# Exploring a nanobody interface, substitution by substitution

The target is an antibiotic biosynthesis monooxygenase from Burkholderiales: MIIEVTTLHIHPGQNQAFEAAITQAAQSFIAPFPGCLGYSIRRCIEERSQYVIEIRWKTLEDHMEGFRKSKVFTAWRAAISEHFAQAPGTFHYECLEQYSA

The starting binder is a 118-residue nanobody: QVQLVESGGGLVQAGGSLRLSCAASRSLSSFSIVGWYRQAPGKQRELVADITKRGFTNYADSVKGRFTIARDNAKNTAYLQMNSLKPEDTAVYYCNAFRVAGGIVDLWGQGTQVTVSS

The two are predicted to dock like this:
Amino acid sequence: MIIEVTTLHIHPGQNQAFEAAITQAAQSFIAPFPGCLGYSIRRCIEERSQYVIEIRWKTLEDHMEGFRKSKVFTAWRAAISEHFAQAPGTFHYECLEQYSA
Amino acid sequence: QVQLVESGGGLVQAGGSLRLSCAASRSLSSFSIVGWYRQAPGKQRELVADITKRGFTNYADSVKGRFTIARDNAKNTAYLQMNSLKPEDTAVYYCNAFRVAGGIVDLWGQGTQVTVSS
Repeated sequence: MIIEVTTLHIHPGQNQAFEAAITQAAQSFIAPFPGCLGYSIRRCIEERSQYVIEIRWKTLEDHMEGFRKSKVFTAWRAAISEHFAQAPGTFHYECLEQYSA
Repeated sequence: QVQLVESGGGLVQAGGSLRLSCAASRSLSSFSIVGWYRQAPGKQRELVADITKRGFTNYADSVKGRFTIARDNAKNTAYLQMNSLKPEDTAVYYCNAFRVAGGIVDLWGQGTQVTVSS
């Protein structure tokens, strides 16, 4: 299992429209995609224009070879990219430790 | 009814260059993403490159650094500059225009053959 972390920067004044678009797009295109184990969408408290989507994938290949090469990825980008102020930044992480209080 | 027509394909030697054009019959600016796919005989159609309305690009790993996509909404045309061509780039190249607003529209051209000789 790996975690994709994608940082999104949105044009000022488009927050509400973007939040509606990305929540619907994630439900339609991310949640049902093979290898997706879950996702979360977070709004930055300090920088109102910054968001993160975290997606858990069974394997790096499910993201990079599966989703990223599919027409579903095209639909995903088409649904939300109008709001981007800059290109998204994406990195992948392996979990070293997880604690819950 | 929007139609996409590809041009610029042909035969080229390895290491050479080609520039593909995709002309839309009507407003290309209404499409969120325009791009190029390719299909070699016996293989699945694969994404080569695409570009959003605002100019954000996405490239297949196999073509990064060699291919450049551009979009000219005023001319209703998208371009794929292909440099350092390899025999494995041999395929039929298809233009695609995609929109989600108001319902999904997924429009394809008829394709243009690119053949890279060794």

The site combines a helical surface, including target K71, T74, R77, A78 and E82, with a loop carrying F84, Q86 and A87. Numbering runs sequentially along each chain, without an antibody scheme. All structures and outcomes here are computed, and none has been tested experimentally.

Each design modifies the best binder so far, the incumbent, and is compared with it.

## 1. F98->L

Binder F98, in CDR3, rests against target K71, T74, A75 and A78. The leucine variant's predicted affinity increases, making it the incumbent.

L98 keeps all but the K71 contact. Meanwhile, binder V100 reaches target F29 and A79, and binder W108 meets K71. The smaller hydrophobe may let CDR3 settle closer to the helix.

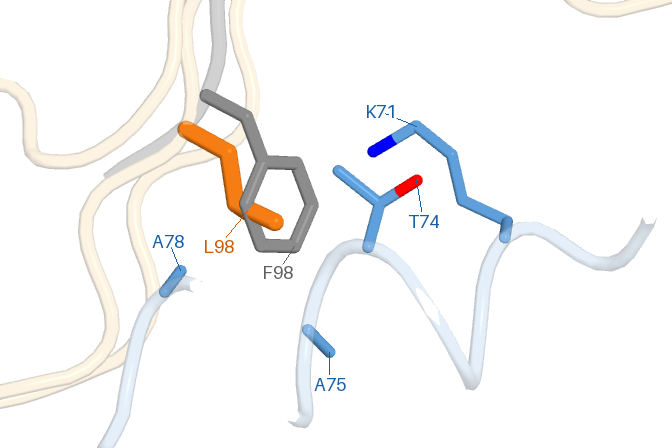
F98->L beside target K71, T74, A75 and A78, with the old side chain gray, the new one orange and target residues blue. Dashes in these pictures mark polar contacts in a single prediction; the text follows the consensus of the predictions, so the two can differ.

## 2. F56->W, L98->Q

Binder F56, in CDR2, lies on target F84, Q86 and A87, while L98 covers T74, A75 and A78. With these substitutions, the modelled grip is far worse.

No reliable pose emerges. Tryptophan may crowd the loop, or polar glutamine may suit the alanines poorly.

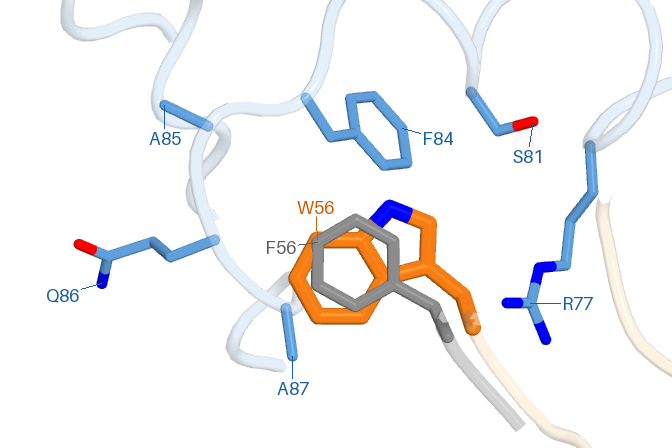
F56->W near target F84, Q86 and A87.

## 3. R54->S, N58->L

In CDR2, R54 hydrogen-bonds to target H11 and the E82 backbone, and N58 leans on target R77. The computed verdict is stabilizing for binding, so both substitutions carry forward.

S54 only grazes E82, while L58 touches target F73 as well as R77. Added nonpolar contact could help, as could shedding a flexible arginine, but their contributions cannot be separated.

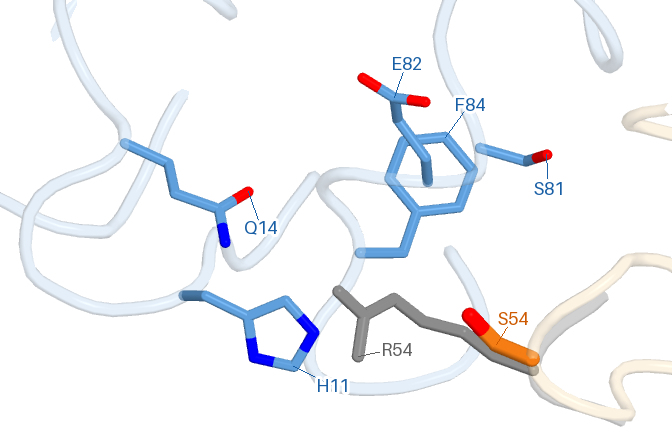
R54->S near target H11 and E82.

## 4. I33->D, I104->W

Binder I33, in CDR1, sits against target T74, R77 and A78, and CDR3's I104 touches target F29. Predicted affinity drops sharply.

The complex has no dependable structure. Burying aspartate could be costly even beside an arginine, and tryptophan may be too large.

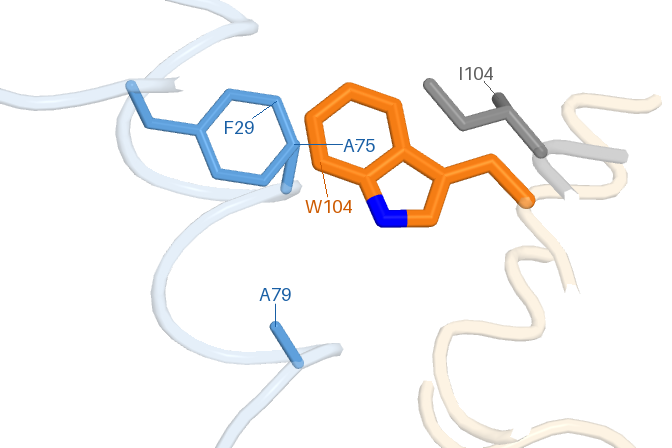
I104->W near target F29, A75 and A79, overlaid on the earlier pose.

## 5. F56->K, V100->M

Binder F56 covers the target's F84 loop, and CDR3's V100 contacts target F29, A75 and A79. This pair is expected to grip much less well.

Its placement is uncertain. Lysine trades a flat ring for a flexible, charged chain, while methionine may overfill the valine's space.

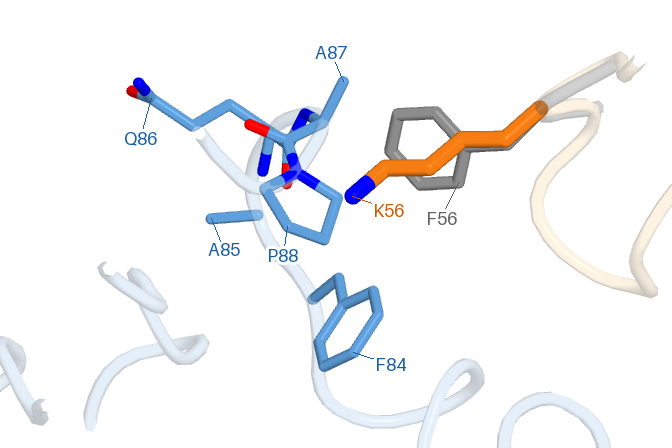
F56->K near target F84, Q86 and A87, overlaid on the earlier pose.

## 6. L98->Y, D106->L

In CDR3, L98 lies along target T74, A75 and A78, and D106 forms a salt bridge with target K71. The prediction is strongly destabilizing for binding.

No convincing pose remains. Leucine cannot supply the salt bridge, and tyrosine restores the bulk removed in design 1, so either could contribute.

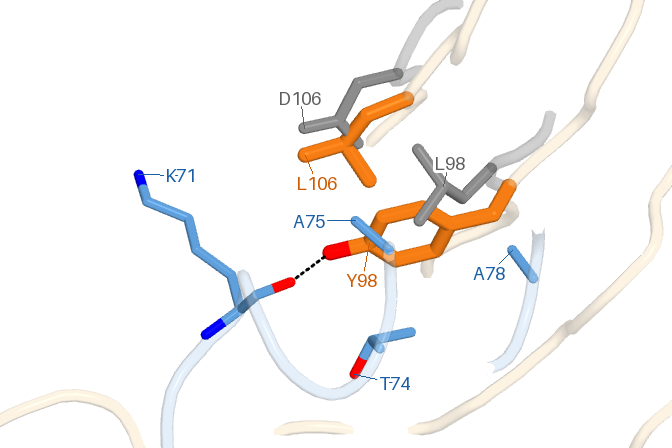
L98->Y and D106->L near target K71, T74, A75 and A78.

## 7. S32->G, I33->V, T52->S

CDR1's S32 touches target A78 and hydrogen-bonds to its backbone. Binder I33 contacts target T74, R77 and A78, and CDR2's T52 meets target S81. Predicted affinity is roughly maintained, and the incumbent stays.

V33 keeps isoleucine's partners, G32 and S52 merely brush the target, and binder S54 gains a hydrogen bond to the E82 backbone. Valine probably preserves enough of isoleucine's nonpolar shape.

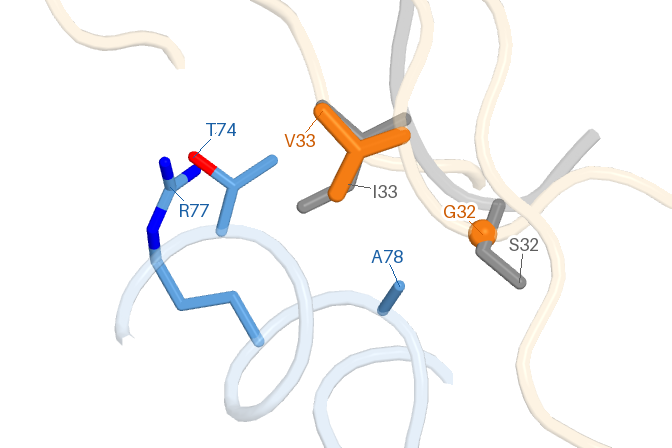
I33->V and S32->G near target T74, R77 and A78.

## 8. S32->M, I33->M, V100->F

Binder S32 and I33 meet the helix around target A78, while V100 faces F29, A75 and A79. The modelled grip weakens greatly.

There is no trustworthy pose to inspect. All three side chains get longer, which may hold the binder away from the helix.

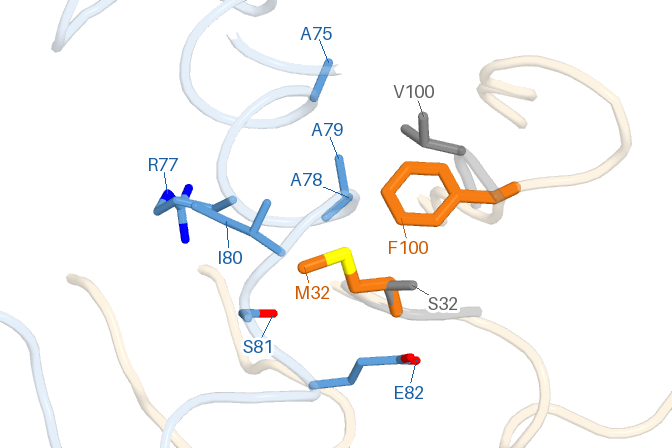
V100->F and S32->M near target A75, A78 and A79, overlaid on the earlier pose.

## 9. D50->E, F56->W

CDR2's D50 forms a salt bridge with target R77, and F56 rests on the target's F84 loop. The computed effect on binding is heavily destabilizing.

The pose is unresolved. Glutamate keeps the charge but may overshoot its partner. W56 also appears in design 2, which makes it suspect without isolating it.

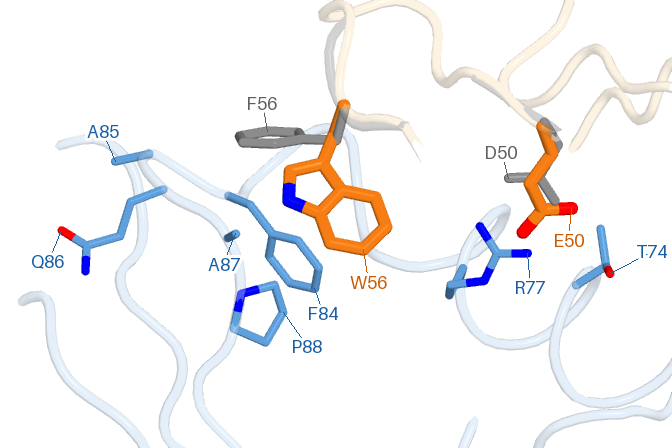
F56->W and D50->E near target R77, F84, Q86 and A87, overlaid on the earlier pose.

## 10. I33->Y, L98->G

Binder I33 and L98 share target T74 and A78, also touching R77 and A75 respectively. The variant's predicted affinity decreases.

Y33 misses R77, and G98 makes no consistent contact. Binder S32 loses target A78 and binder Y37 loses K71, although D50 gains a hydrogen bond to target T74 and T52 reaches R77 and A78. Removing leucine may make room for tyrosine, at the cost of helix coverage.

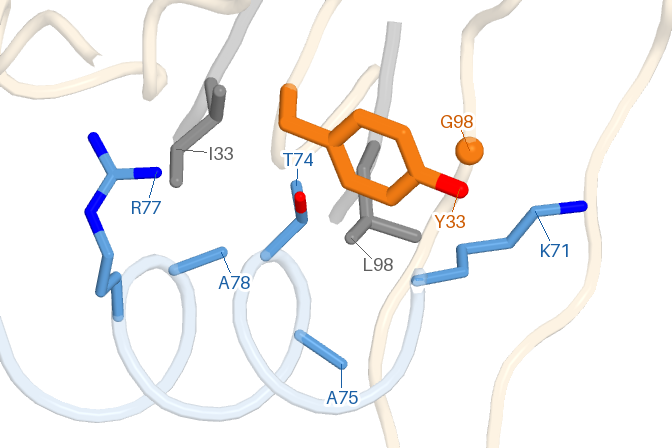
I33->Y and L98->G near target T74, A75, R77 and A78.

## 11. I33->L

Here isoleucine, lying against target T74, R77 and A78, becomes its isomer. With leucine, the binder is predicted to grip far worse.

No reliable pose is found. Size and hydrophobicity hardly change, so shape probably matters: isoleucine and valine branch at the beta carbon, leucine one carbon farther out.

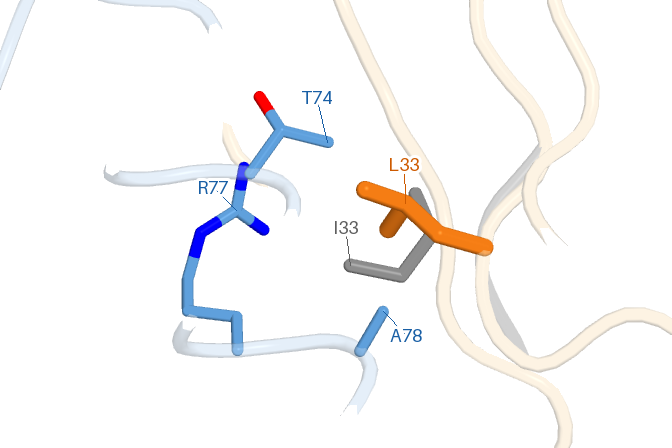
I33->L near target T74, R77 and A78, overlaid on the earlier pose.

## 12. I33->L, F56->L, N96->Q

Binder I33 contacts the target helix, F56 contacts the loop, and CDR3's N96 hydrogen-bonds to target K71. The modelled verdict is severely destabilizing for binding.

Placement is again uncertain. I33->L does this alone, so little can be learned about its companions.

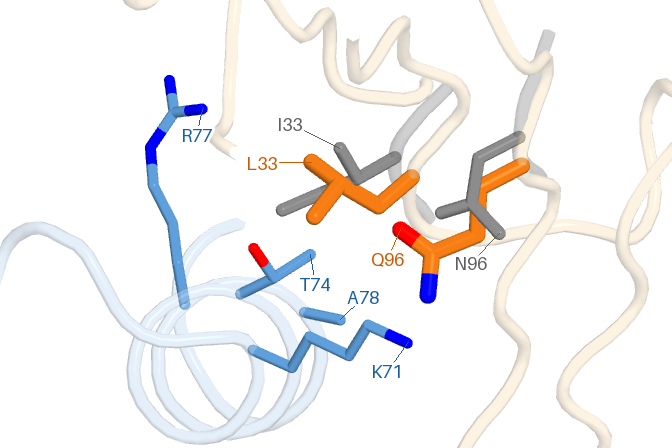
I33->L and N96->Q near target K71, T74, R77 and A78.

## 13. S32->G, T52->S, S54->G

Binder S32 hydrogen-bonds to the target's A78 backbone, T52 touches S81, and S54 grazes E82. Predicted affinity increases, and this design becomes the incumbent.

G32 and S52 make only glancing contact, G54 has no steady partner, and binder W108 leaves target K71. These contacts do not explain the gain, though smaller residues might let the loops relax. Compared with design 7, keeping I33, adding G54 or both could make the difference.

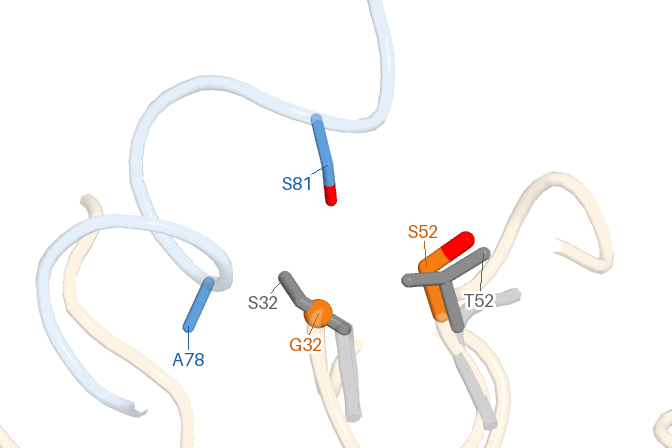
S32->G and T52->S near target A78 and S81.

## 14. G32->N, I33->V, L58->M

Binder G32 skims target A78 and S81, I33 contacts T74, R77 and A78, and L58 now just brushes F73 and R77. The expected grip is much worse.

N32 hydrogen-bonds to the A78 backbone and M58 sits more fully on F73 and R77. However, V33 loses R77, and binder V100 trades target F29 for A78. Since design 7 tolerates valine, the combination may be shifting the binder.

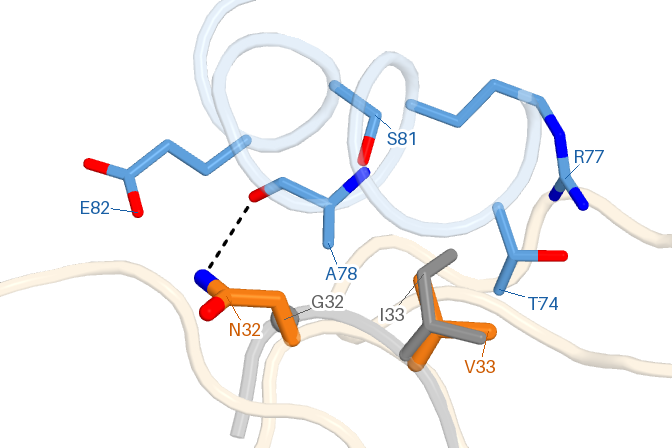
I33->V and G32->N near target T74, R77 and A78.

## 15. D50->E, L58->G

Binder D50 pairs with target R77, while L58 lightly touches R77 and F73. The computed verdict is strongly destabilizing for binding.

No dependable pose results. As in design 9, glutamate may misplace the charge, but glycine could also loosen the binder's strand.

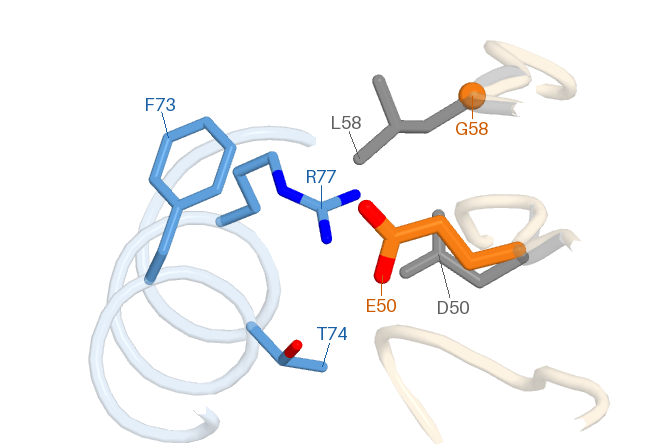
D50->E and L58->G near target F73, T74 and R77, overlaid on the earlier pose.

## 16. I33->T

Binder I33, against target T74, R77 and A78, becomes a smaller, polar residue that is also beta-branched. Predicted affinity falls steeply.

T33 touches the same residues. Binder K53 gains packing on target E82, and L58 on F73 and R77, but N96 loses its hydrogen bond to K71. Branching alone seems insufficient, perhaps because burying a hydroxyl is costly.

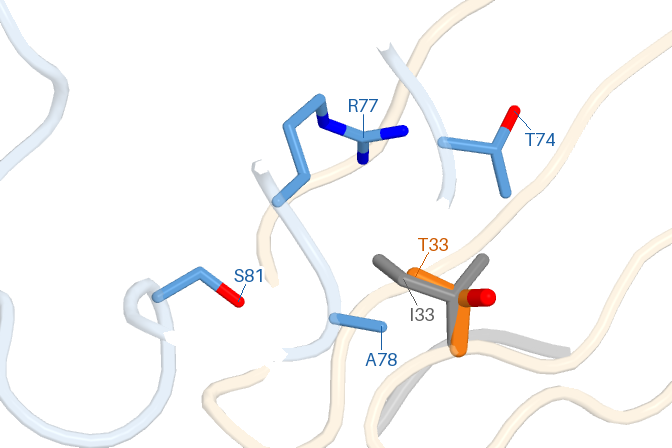
I33->T near target T74, R77 and A78.

## What this target wants

Design 13 is the best overall, with a confidently modelled interface and far better predicted binding than the start. It carries S32->G, T52->S, R54->G, N58->L and F98->L.

Its sequence is: QVQLVESGGGLVQAGGSLRLSCAASRSLSSFGIVGWYRQAPGKQRELVADISKGGFTLYADSVKGRFTIARDNAKNTAYLQMNSLKPEDTAVYYCNALRVAGGIVDLWGQGTQVTVSS

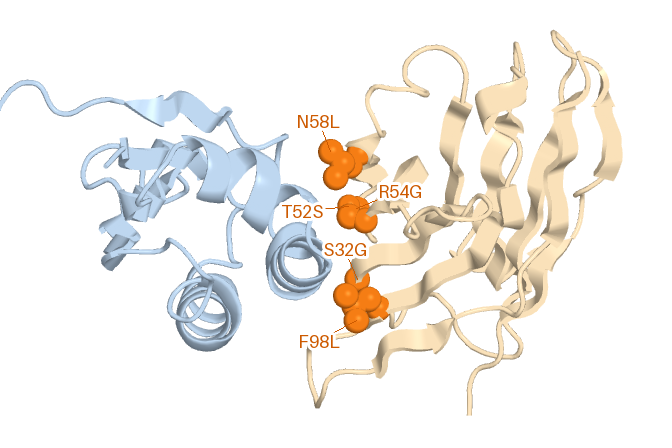
The final complex, with the target pale blue, the binder pale orange and side chains that differ from the start as orange spheres.

The predictions favor compact, nonpolar side chains against the target helix: I33 on T74, R77 and A78, L98 on T74, A75 and A78, and V100 on A75, A79 and F29, which binder I104 also touches. Single substitutions support leucine over phenylalanine at 98, and isoleucine over leucine or threonine at 33.

Around that core, the favored design keeps binder D50 paired with target R77, K53 with E82, and N96 and D106 with K71. Framework Y37 hydrogen-bonds to target T74, and binder F56 covers the F84 loop. Every design altering 50, 56, 96 or 106 fares far worse in the predictions, though always with other substitutions present.

At the edges, the predictions favor small residues at binder 32, 52 and 54, along with leucine at 58, even at the price of hydrogen bonds. They argue against adding bulk or polarity to the core, and against assuming that a conservative substitution will fit.